Engineer: The target is the PH domain of insulin receptor substrate 1 from Xenopus tropicalis. The site spans several strands and their connecting loops, and the binder is an antibody Fv.

Target sequence: DIKKCGYLRKQKSMRKRYFVLRCPGTRGPARLEYYENEKKFRVAEGSGGPRGVLNLEEAFGVNKRSDAKKRHLLVIYTRDGGLGVSADGEEEQDEWYQAILEVQA

Starting design: VH: QVQLVQSGAEVKKPGASVKVSCKASGYTSDNPSINWMRQAPGQGLEWMGWIYPDSGRATYADKFQGRVTFTLDTSISTAYMELSRLRSDDTAVYYCARTEGEYLPPLFYWGQGTLVTVSS VL: DVVMTQSPLSLPVTLGQPASISCRSSQSLQITEGYSVLHWYLQKPGQSPQLLIYLASIRYSGVPDRFSGSGSGTDFTLKISRVEAEDVGVYYCMQGLSDPRTFGQGTKLEIK

Folding the sequences together gives this model.
């Protein structure tokens, strides 16, 4: 049920996390999970859970942004707060943006 | 159920420092931000800044830059606000408040407030 | 800094009657269609502020449905359809879009 995974940097905390975008299904709603790193993700698949989860059913906006420092930001707005992440380049930003739109459709 | 419990009232002389604690319990979020506000007697609310526990990164309102420091002790789920070089017009109730999520959140949970009185 | 201006600053109201509080920002608070980062808090006498409405119109859990928020961009309104004794206190709007976060001056609601 994984649509996309990889490293992104949380905008506010500046922490690099391993993000996992999951499709909606019997295991839960469309959601974006994150783990401290890929190793923690692989261990959690067997016995634990993610460090954090953003419920994409609660998202009312997903936007691509560029800042003055040339960071490739992706901002997801939800009613309970949101998440800003940066990708390493425009192509990766676009890939994540499209993947999120696809799991929301 | 998130609860924020602040340290007790303080009386200080001008020029001193005060350190207010804010202990959180009932957390359900991986990465809350802790905001600090104050309210002088009979006055409105004033935002002082916030600290992001995940990284320890803090932002201070310009008015308090250089006089206020936010710190954390994550082992006991406690945030601290220290205000130095106190003046009589720093007399106020100081509040901590917590958000859920990282981006543009409201202040969902508030501590009970800590009265700091600065008098000569 | 974004300046938040509330009116009225004093609001005496008869029990059971409606009340309306205006909040205006010096800059737009809109982030996307239908959403502005404007929050309303109530500070009851002797208490900490508590969240009522967020993102201009979303009622926080446990808040009675007689409270409603509306507006977008720079002009916002909090309405109480029928004021009750427990609604006494000071109402604050706050913008959450940019730092420093800023509050309106407060509107003191009293029963007359």
């Amino acid at each position: 049920d994984i649509k996309k995974c990889g490293y992104l940097r949380k905008q506010k905390s500046m922490r690099k996390r391993y993000f996992v975008l999951r499709c909606p299904g019997t295991r839960g709603p469309a959601r974006l999970e994150y783990y401290e790193n890929e190793k923690k993700f692989r261990v959690a698949e067997g016995s634990g859970g993610p460090r954090g989860v953003l419920n994409l059913e609660e998202a009312f906006g997903v936007n691509k942004r560029s800042d003055a420092k040339k960071r490739h930001l992706l901002v997801i707005y939800t009613r309970d707060g949101g998440l800003g992440v940066s990708a390493d380049g425009e192509e990766e930003q676009d890939e994540w943006y499209q993947a999120i739109l696809e799991v929301q459709a | 159920q998130v609860q924020l419990v602040q340290s007790g009232a303080e009386v200080k002389k001008p020029g001193a420092s005060v350190k207010v604690s804010c202990k959180a319990s009932g957390y359900t979020s991986d990465n809350p931000s802790i905001n600090w506000m104050r309210q002088a007697p009979g006055q409105g609310l004033e935002w002082m800044g916030w600290i992001y526990p995940d990284s320890g990164r803090a932002t201070y309102a310009d008015k308090f830059q250089g006089r206020v420091t936010f710190t954390l002790d994550t082992s006991i789920s406690t945030a601290y606000m220290e205000l130095s070089r106190l003046r009589s017009d720093d007399t106020a109730v100081y509040y901590c408040a917590r958000t859920e999520g990282e981006y543009l959140p409201p202040l969902f949970y508030w501590g009970q407030g800590t009265l700091v009185t600065v008098s000569s | 800094d974004v300046v938040m201006t509330q009116s009225p600053l004093s609001l005496p109201v008869t029990l059971g009657q409606p009340a309306s509080i205006s909040c205006r920002s010096s800059q737009s608070l809109q982030i996307t269609e239908g959403y502005s980062v404007l929050h309303w808090y109530l500070q009851k006498p002797g208490q900490s502020p508590q969240l009522l409405i967020y993102l201009a119109s979303i009622r926080y859990s446990g808040v009675p449905d007689r409270f409603s928020g509306s507006g977008s961009g720079t002009d916002f309104t909090l309405k109480i359809s029928r004021v009750e004794a427990e609604d006494v206190g000071v109402y604050y709007c706050m913008q959450g879009l940019s730092d420093p976060r800023t509050f309106g001056q407060g509107t003191k609601l009293e029963i007359k």

Analyst: Every structure and binding effect here is predicted from modelled interfaces, not measured. Numbering runs sequentially along each chain. Initially, heavy-chain CDR-H1 and CDR-H2 face a basic patch, CDR-H3 lies along target G82, and the light chain covers target F60, Y77 and R79.

Engineer: What do heavy-chain Y103N and light-chain Y35F do?

Analyst: The predicted effect is neutral, so the start remains the running best. Asparagine gives up tyrosine's packing against target K12, V75 and Y77, but keeps the backbone hydrogen bond to G82 and adds one to G81, which may compensate. Light-chain F35 still meets target F60.

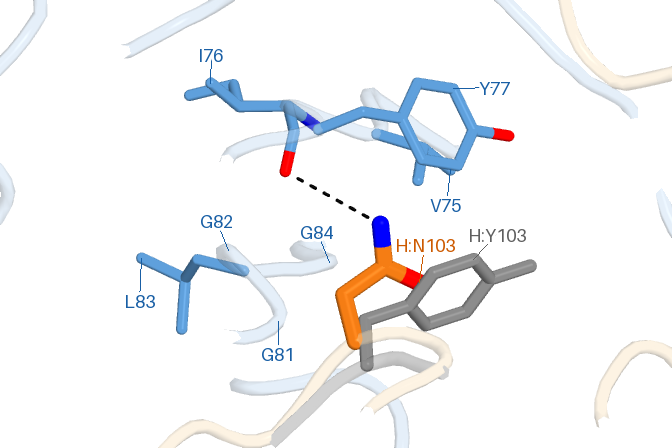
Heavy-chain Y103N near target V75, Y77 and G82, with the old side chain gray, the new one orange and target residues blue. Each close-up shows one of several predicted models, with close polar atoms joined by dashes; the text counts only contacts that most of the models share.

Engineer: And heavy-chain Y52Q with R57W?

Analyst: The calculation strongly disfavors them. Y52 rests against target K12 and S13, and R57 hydrogen-bonds to the K12 backbone. The substitutions may loosen that hold, though this design has no reliable model.

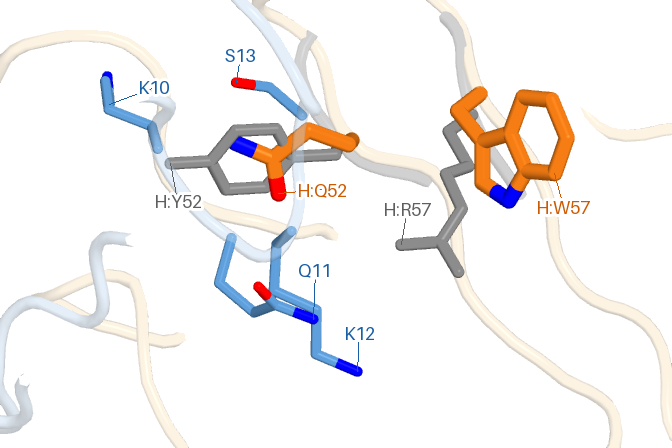
Heavy-chain Y52Q and R57W beside target K12 and S13.

Engineer: What about light-chain I31L and Y54L?

Analyst: They are predicted to impair binding. I31 touches target F60 and Y77, while framework Y54 lies against target R79. Leucine keeps both positions hydrophobic, so shape may matter, but its placement is uncertain.

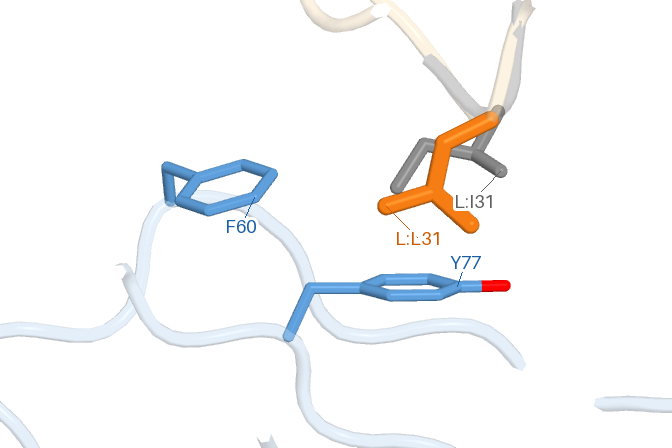
Light-chain I31L, overlaid on the earlier pose, near target F60 and Y77.

Engineer: How do light-chain Y35L and Y54N fare?

Analyst: This design is expected to be a weaker binder. It removes the aromatic rings lying against target F60 and R79. Without a dependable structure, neither loss can be singled out.

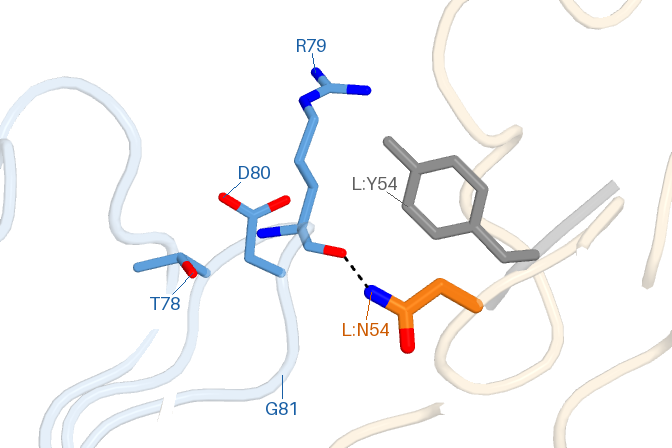
Light-chain Y54N beside target R79 and D80.

Engineer: What follows from heavy-chain R57Y and Y103D?

Analyst: The predicted effect is strongly negative. The new contacts are unknown, but asparagine appears tolerated at 103, so losing the ring seems an insufficient explanation. Burying a charge near target V75 and L83, or losing arginine's bond to target K12, is more plausible.

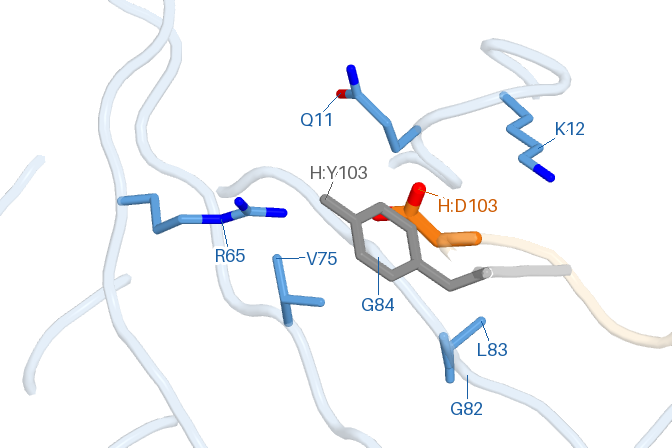
Heavy-chain Y103D near target K12, V75 and L83.

Engineer: And heavy-chain D54E with light-chain Y35F?

Analyst: The pair is computed to be unfavorable. D54 forms salt bridges with target K10, R17 and R51. Since Y35F also appears in a neutral design, suspicion falls on glutamate, which keeps the charge but may be too long. No trustworthy model confirms this.

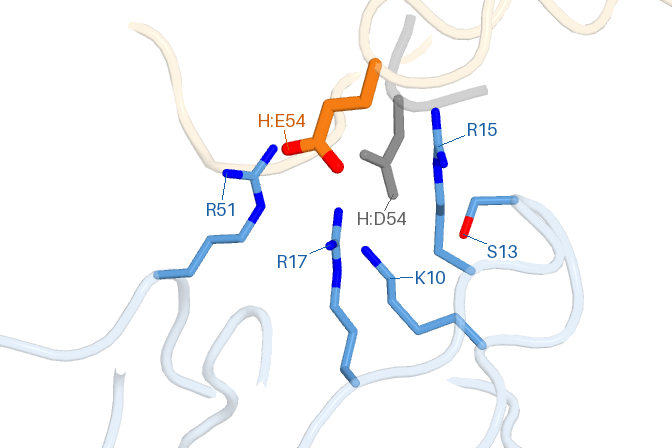
Heavy-chain D54E, overlaid on the earlier pose, among target K10, R17 and R51.

Engineer: What about heavy-chain R57D and G101V?

Analyst: The calculation disfavors them. Aspartate cannot donate arginine's hydrogen bond to target K12, and valine may crowd target D80 and G82, which glycine only grazes. Both ideas rest on the starting structure, because the new arrangement is uncertain.

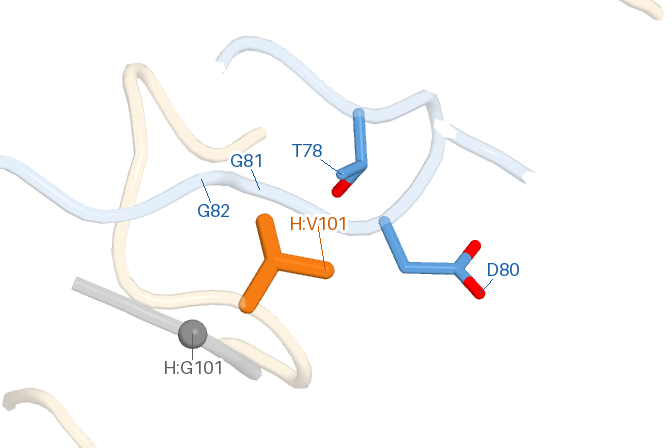
Heavy-chain G101V, overlaid on the earlier pose, near target D80 and G82.

Engineer: How about heavy-chain E102P and F108Y?

Analyst: They are predicted to impair binding severely. E102 hydrogen-bonds to target S13 and pairs backbones with G82, while F108 contacts target D80. No reliable model emerges, but proline lacks both the carboxylate and the backbone NH, so it could disrupt those bonds.

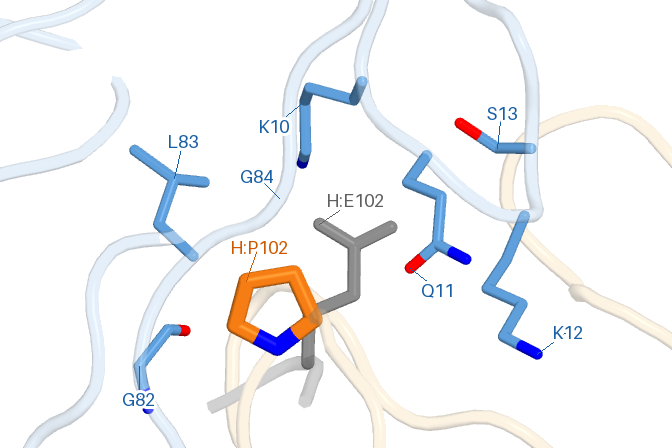
Heavy-chain E102P near target K10, S13 and G82.

Engineer: What do heavy-chain E100L and Y103L do?

Analyst: Their predicted effect is positive, and this design becomes the running best. L100 packs against target D80, which glutamate hardly reaches and may repel. L103 retains contact with target V75, Y77 and L83, and its backbone bond shifts from G82 to G81. Heavy-chain D30 loses its hydrogen bond to target Y34. Either leucine could account for the gain.

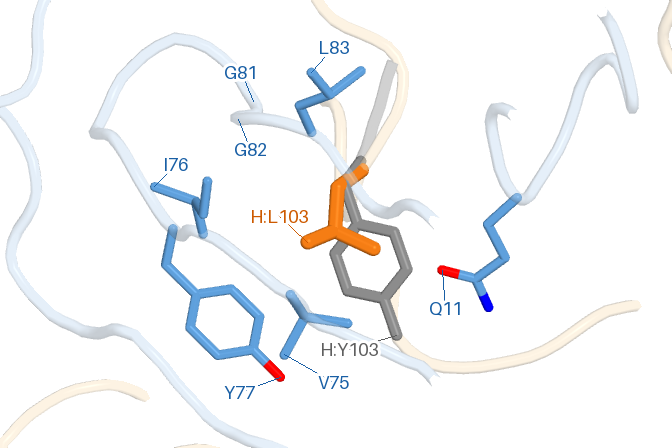
Heavy-chain Y103L near target V75, Y77 and L83.

Engineer: From there, what about heavy-chain L103V and light-chain I31V?

Analyst: Predicted binding is about unchanged, so neither is kept. V103 preserves leucine's contacts, suggesting that a smaller hydrophobic residue suffices. V31 loses target F60 but still reaches Y77.

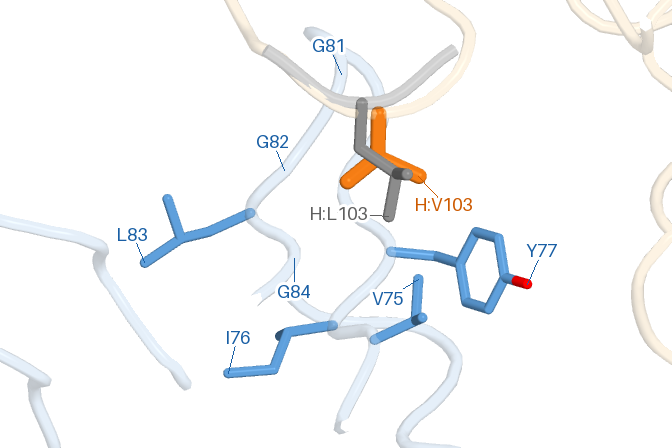
Heavy-chain L103V beside target V75, Y77 and L83.

Engineer: And heavy-chain N31M with D54Y?

Analyst: That design is expected to be a much weaker binder. In the running best, N31 hydrogen-bonds to target K10 and Y34, and D54 pairs with target K10 and R17. The new geometry is unclear, but bulky, uncharged replacements probably sacrifice this polar network.

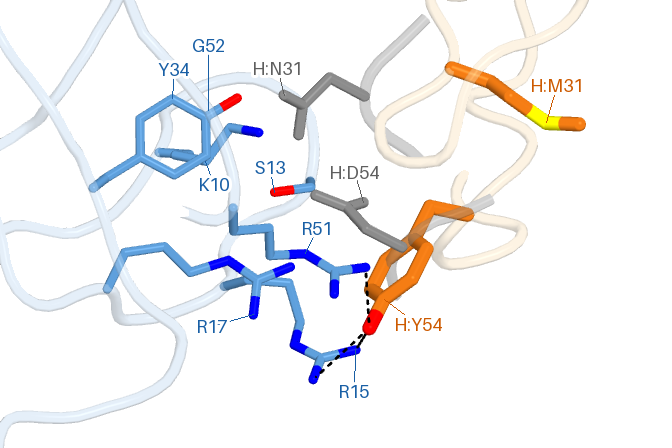
Heavy-chain N31M and D54Y near target K10, R17 and Y34.

Engineer: How do heavy-chain L104V and light-chain I31V fare?

Analyst: The calculation favors them, and both enter the running best. V104 keeps target Y77 and adds packing and a backbone hydrogen bond with G81, which heavy-chain P105 now touches too. Heavy-chain D54 gains a backbone bond to target R15, while light-chain V31 again gives up target F60. The shorter V104 may let CDR-H3 settle closer, though its effect is not isolated.

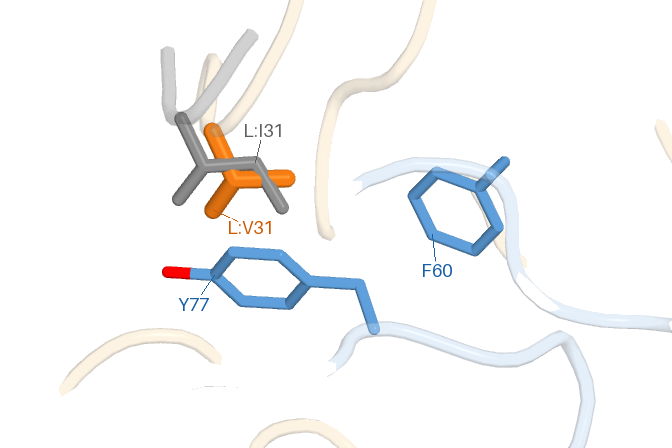
Light-chain I31V beside target F60 and Y77.

Engineer: What about heavy-chain Y52H and light-chain T32L?

Analyst: They are computed to be highly unfavorable. H52 keeps target K12 but loses S13, and heavy-chain S55 loses its hydrogen bond to that serine's backbone. L32 adds target F60 and G61 to threonine's contact with Y77, and heavy-chain D54 gains a salt bridge to target R51. The looser hold on S13 may outweigh these additions, or leucine may fit poorly.

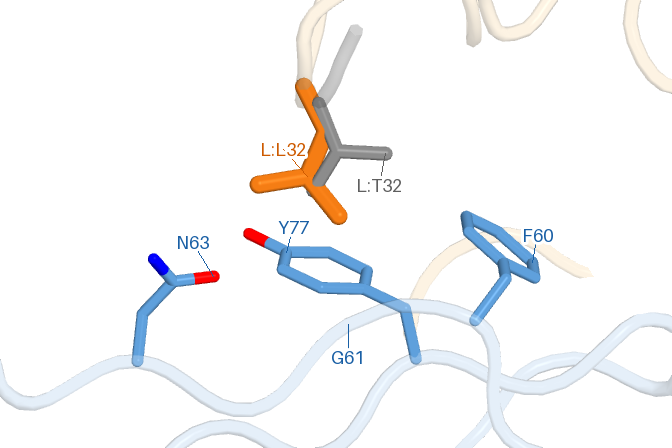
Light-chain T32L near target F60, G61 and Y77.

Engineer: And heavy-chain D30Q with light-chain V31E?

Analyst: The predicted effect is sharply negative. Glutamine cannot keep D30's salt bridge to target R51, and glutamate brings a charge where valine lies against target Y77. Either could be costly, but the resulting structure is uncertain.

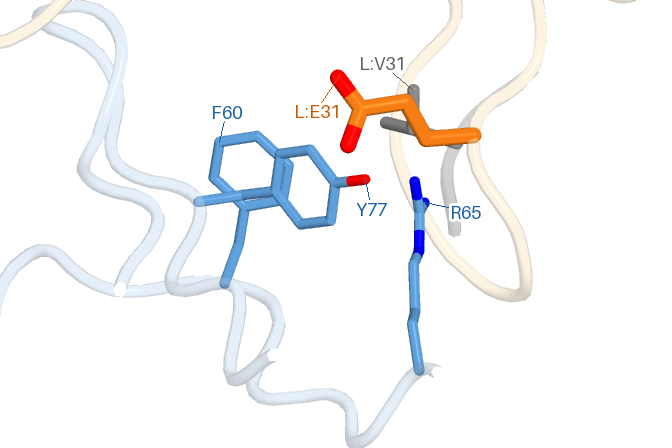
Light-chain V31E, overlaid on the earlier pose, near target F60, R65 and Y77.

Engineer: What do heavy-chain D54F and S55G do?

Analyst: The calculation heavily disfavors them. They remove the carboxylate paired with target K10 and R17 and the hydroxyl bonded to target S13. There is no dependable model, but the outcome fits a preference for aspartate at 54.

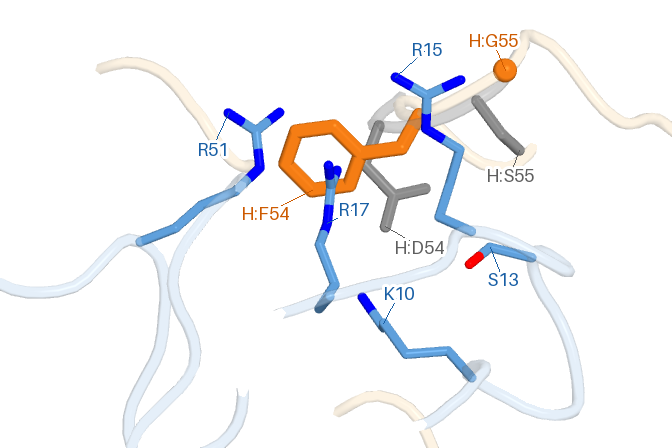
Heavy-chain D54F and S55G, overlaid on the earlier pose, near target K10, S13 and R17.

Engineer: How about heavy-chain G101A and light-chain Y54N?

Analyst: They are predicted to improve binding, and both join the running best. Alanine trades glycine's backbone bond with target D80 for packing along D80, G81 and G82. N54 replaces ring packing on target R79 with a hydrogen bond to its backbone. Heavy-chain E102 gains contacts with target K10 and K12, while heavy-chain L103 loses its bond to target G81. Y54N is disfavored alongside light-chain Y35L, so its context seems to matter, and neither substitution earns sole credit.

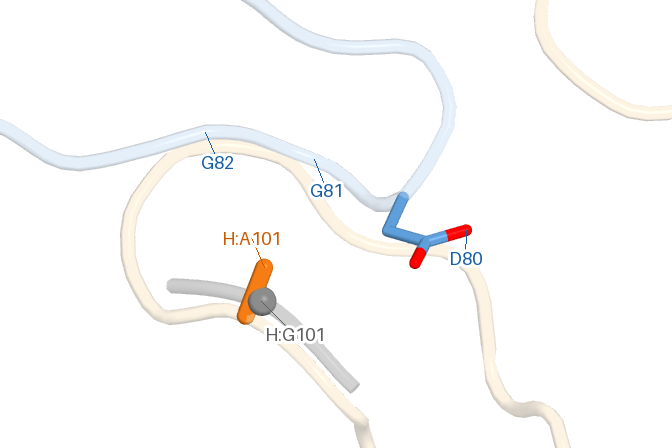
Heavy-chain G101A beside target D80, G81 and G82.

Engineer: Which design is best overall?

Analyst: The one carrying heavy-chain E100L, G101A, Y103L and L104V with light-chain I31V and Y54N. It is expected to be a much stronger binder than the start, with moderate confidence in its modelled interface.

Its sequence: VH: QVQLVQSGAEVKKPGASVKVSCKASGYTSDNPSINWMRQAPGQGLEWMGWIYPDSGRATYADKFQGRVTFTLDTSISTAYMELSRLRSDDTAVYYCARTLAELVPPLFYWGQGTLVTVSS VL: DVVMTQSPLSLPVTLGQPASISCRSSQSLQVTEGYSVLHWYLQKPGQSPQLLINLASIRYSGVPDRFSGSGSGTDFTLKISRVEAEDVGVYYCMQGLSDPRTFGQGTKLEIK

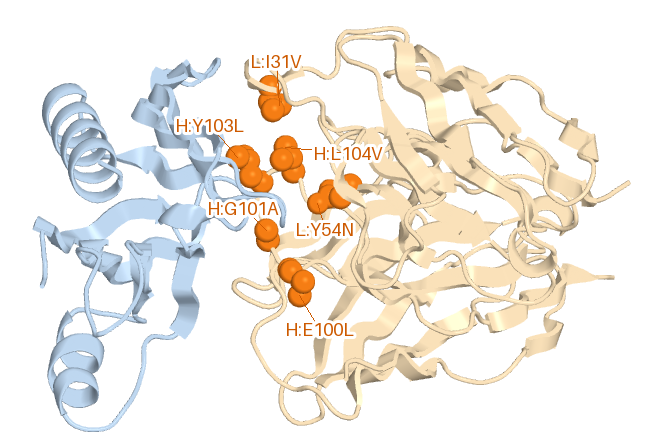
The final complex, with the target pale blue, the binder pale orange and substituted side chains as orange spheres.

Engineer: What does this target want from a binder?

Analyst: At the basic patch of target K10, R17 and R51, the predictions favor acidic heavy-chain D30, D54 and E102, with aromatic Y52 and hydrogen-bonding S55 and R57 holding target K12 and S13. In CDR-H3 they favor aliphatic L100, A101, L103 and V104 against target V75, Y77 and D80 through L83, with backbone bonds to G81 and G82. On the light chain, they favor V31, Y35 and L55 covering target Y77 and F60, and accommodate polar N54 beside target R79.

The substitutions come in pairs, so individual warnings are inferences. Still, the predictions argue against replacing heavy-chain Y52, D54 or R57, putting valine at 101 or proline at 102, and placing acids at heavy-chain 103 or light-chain 31.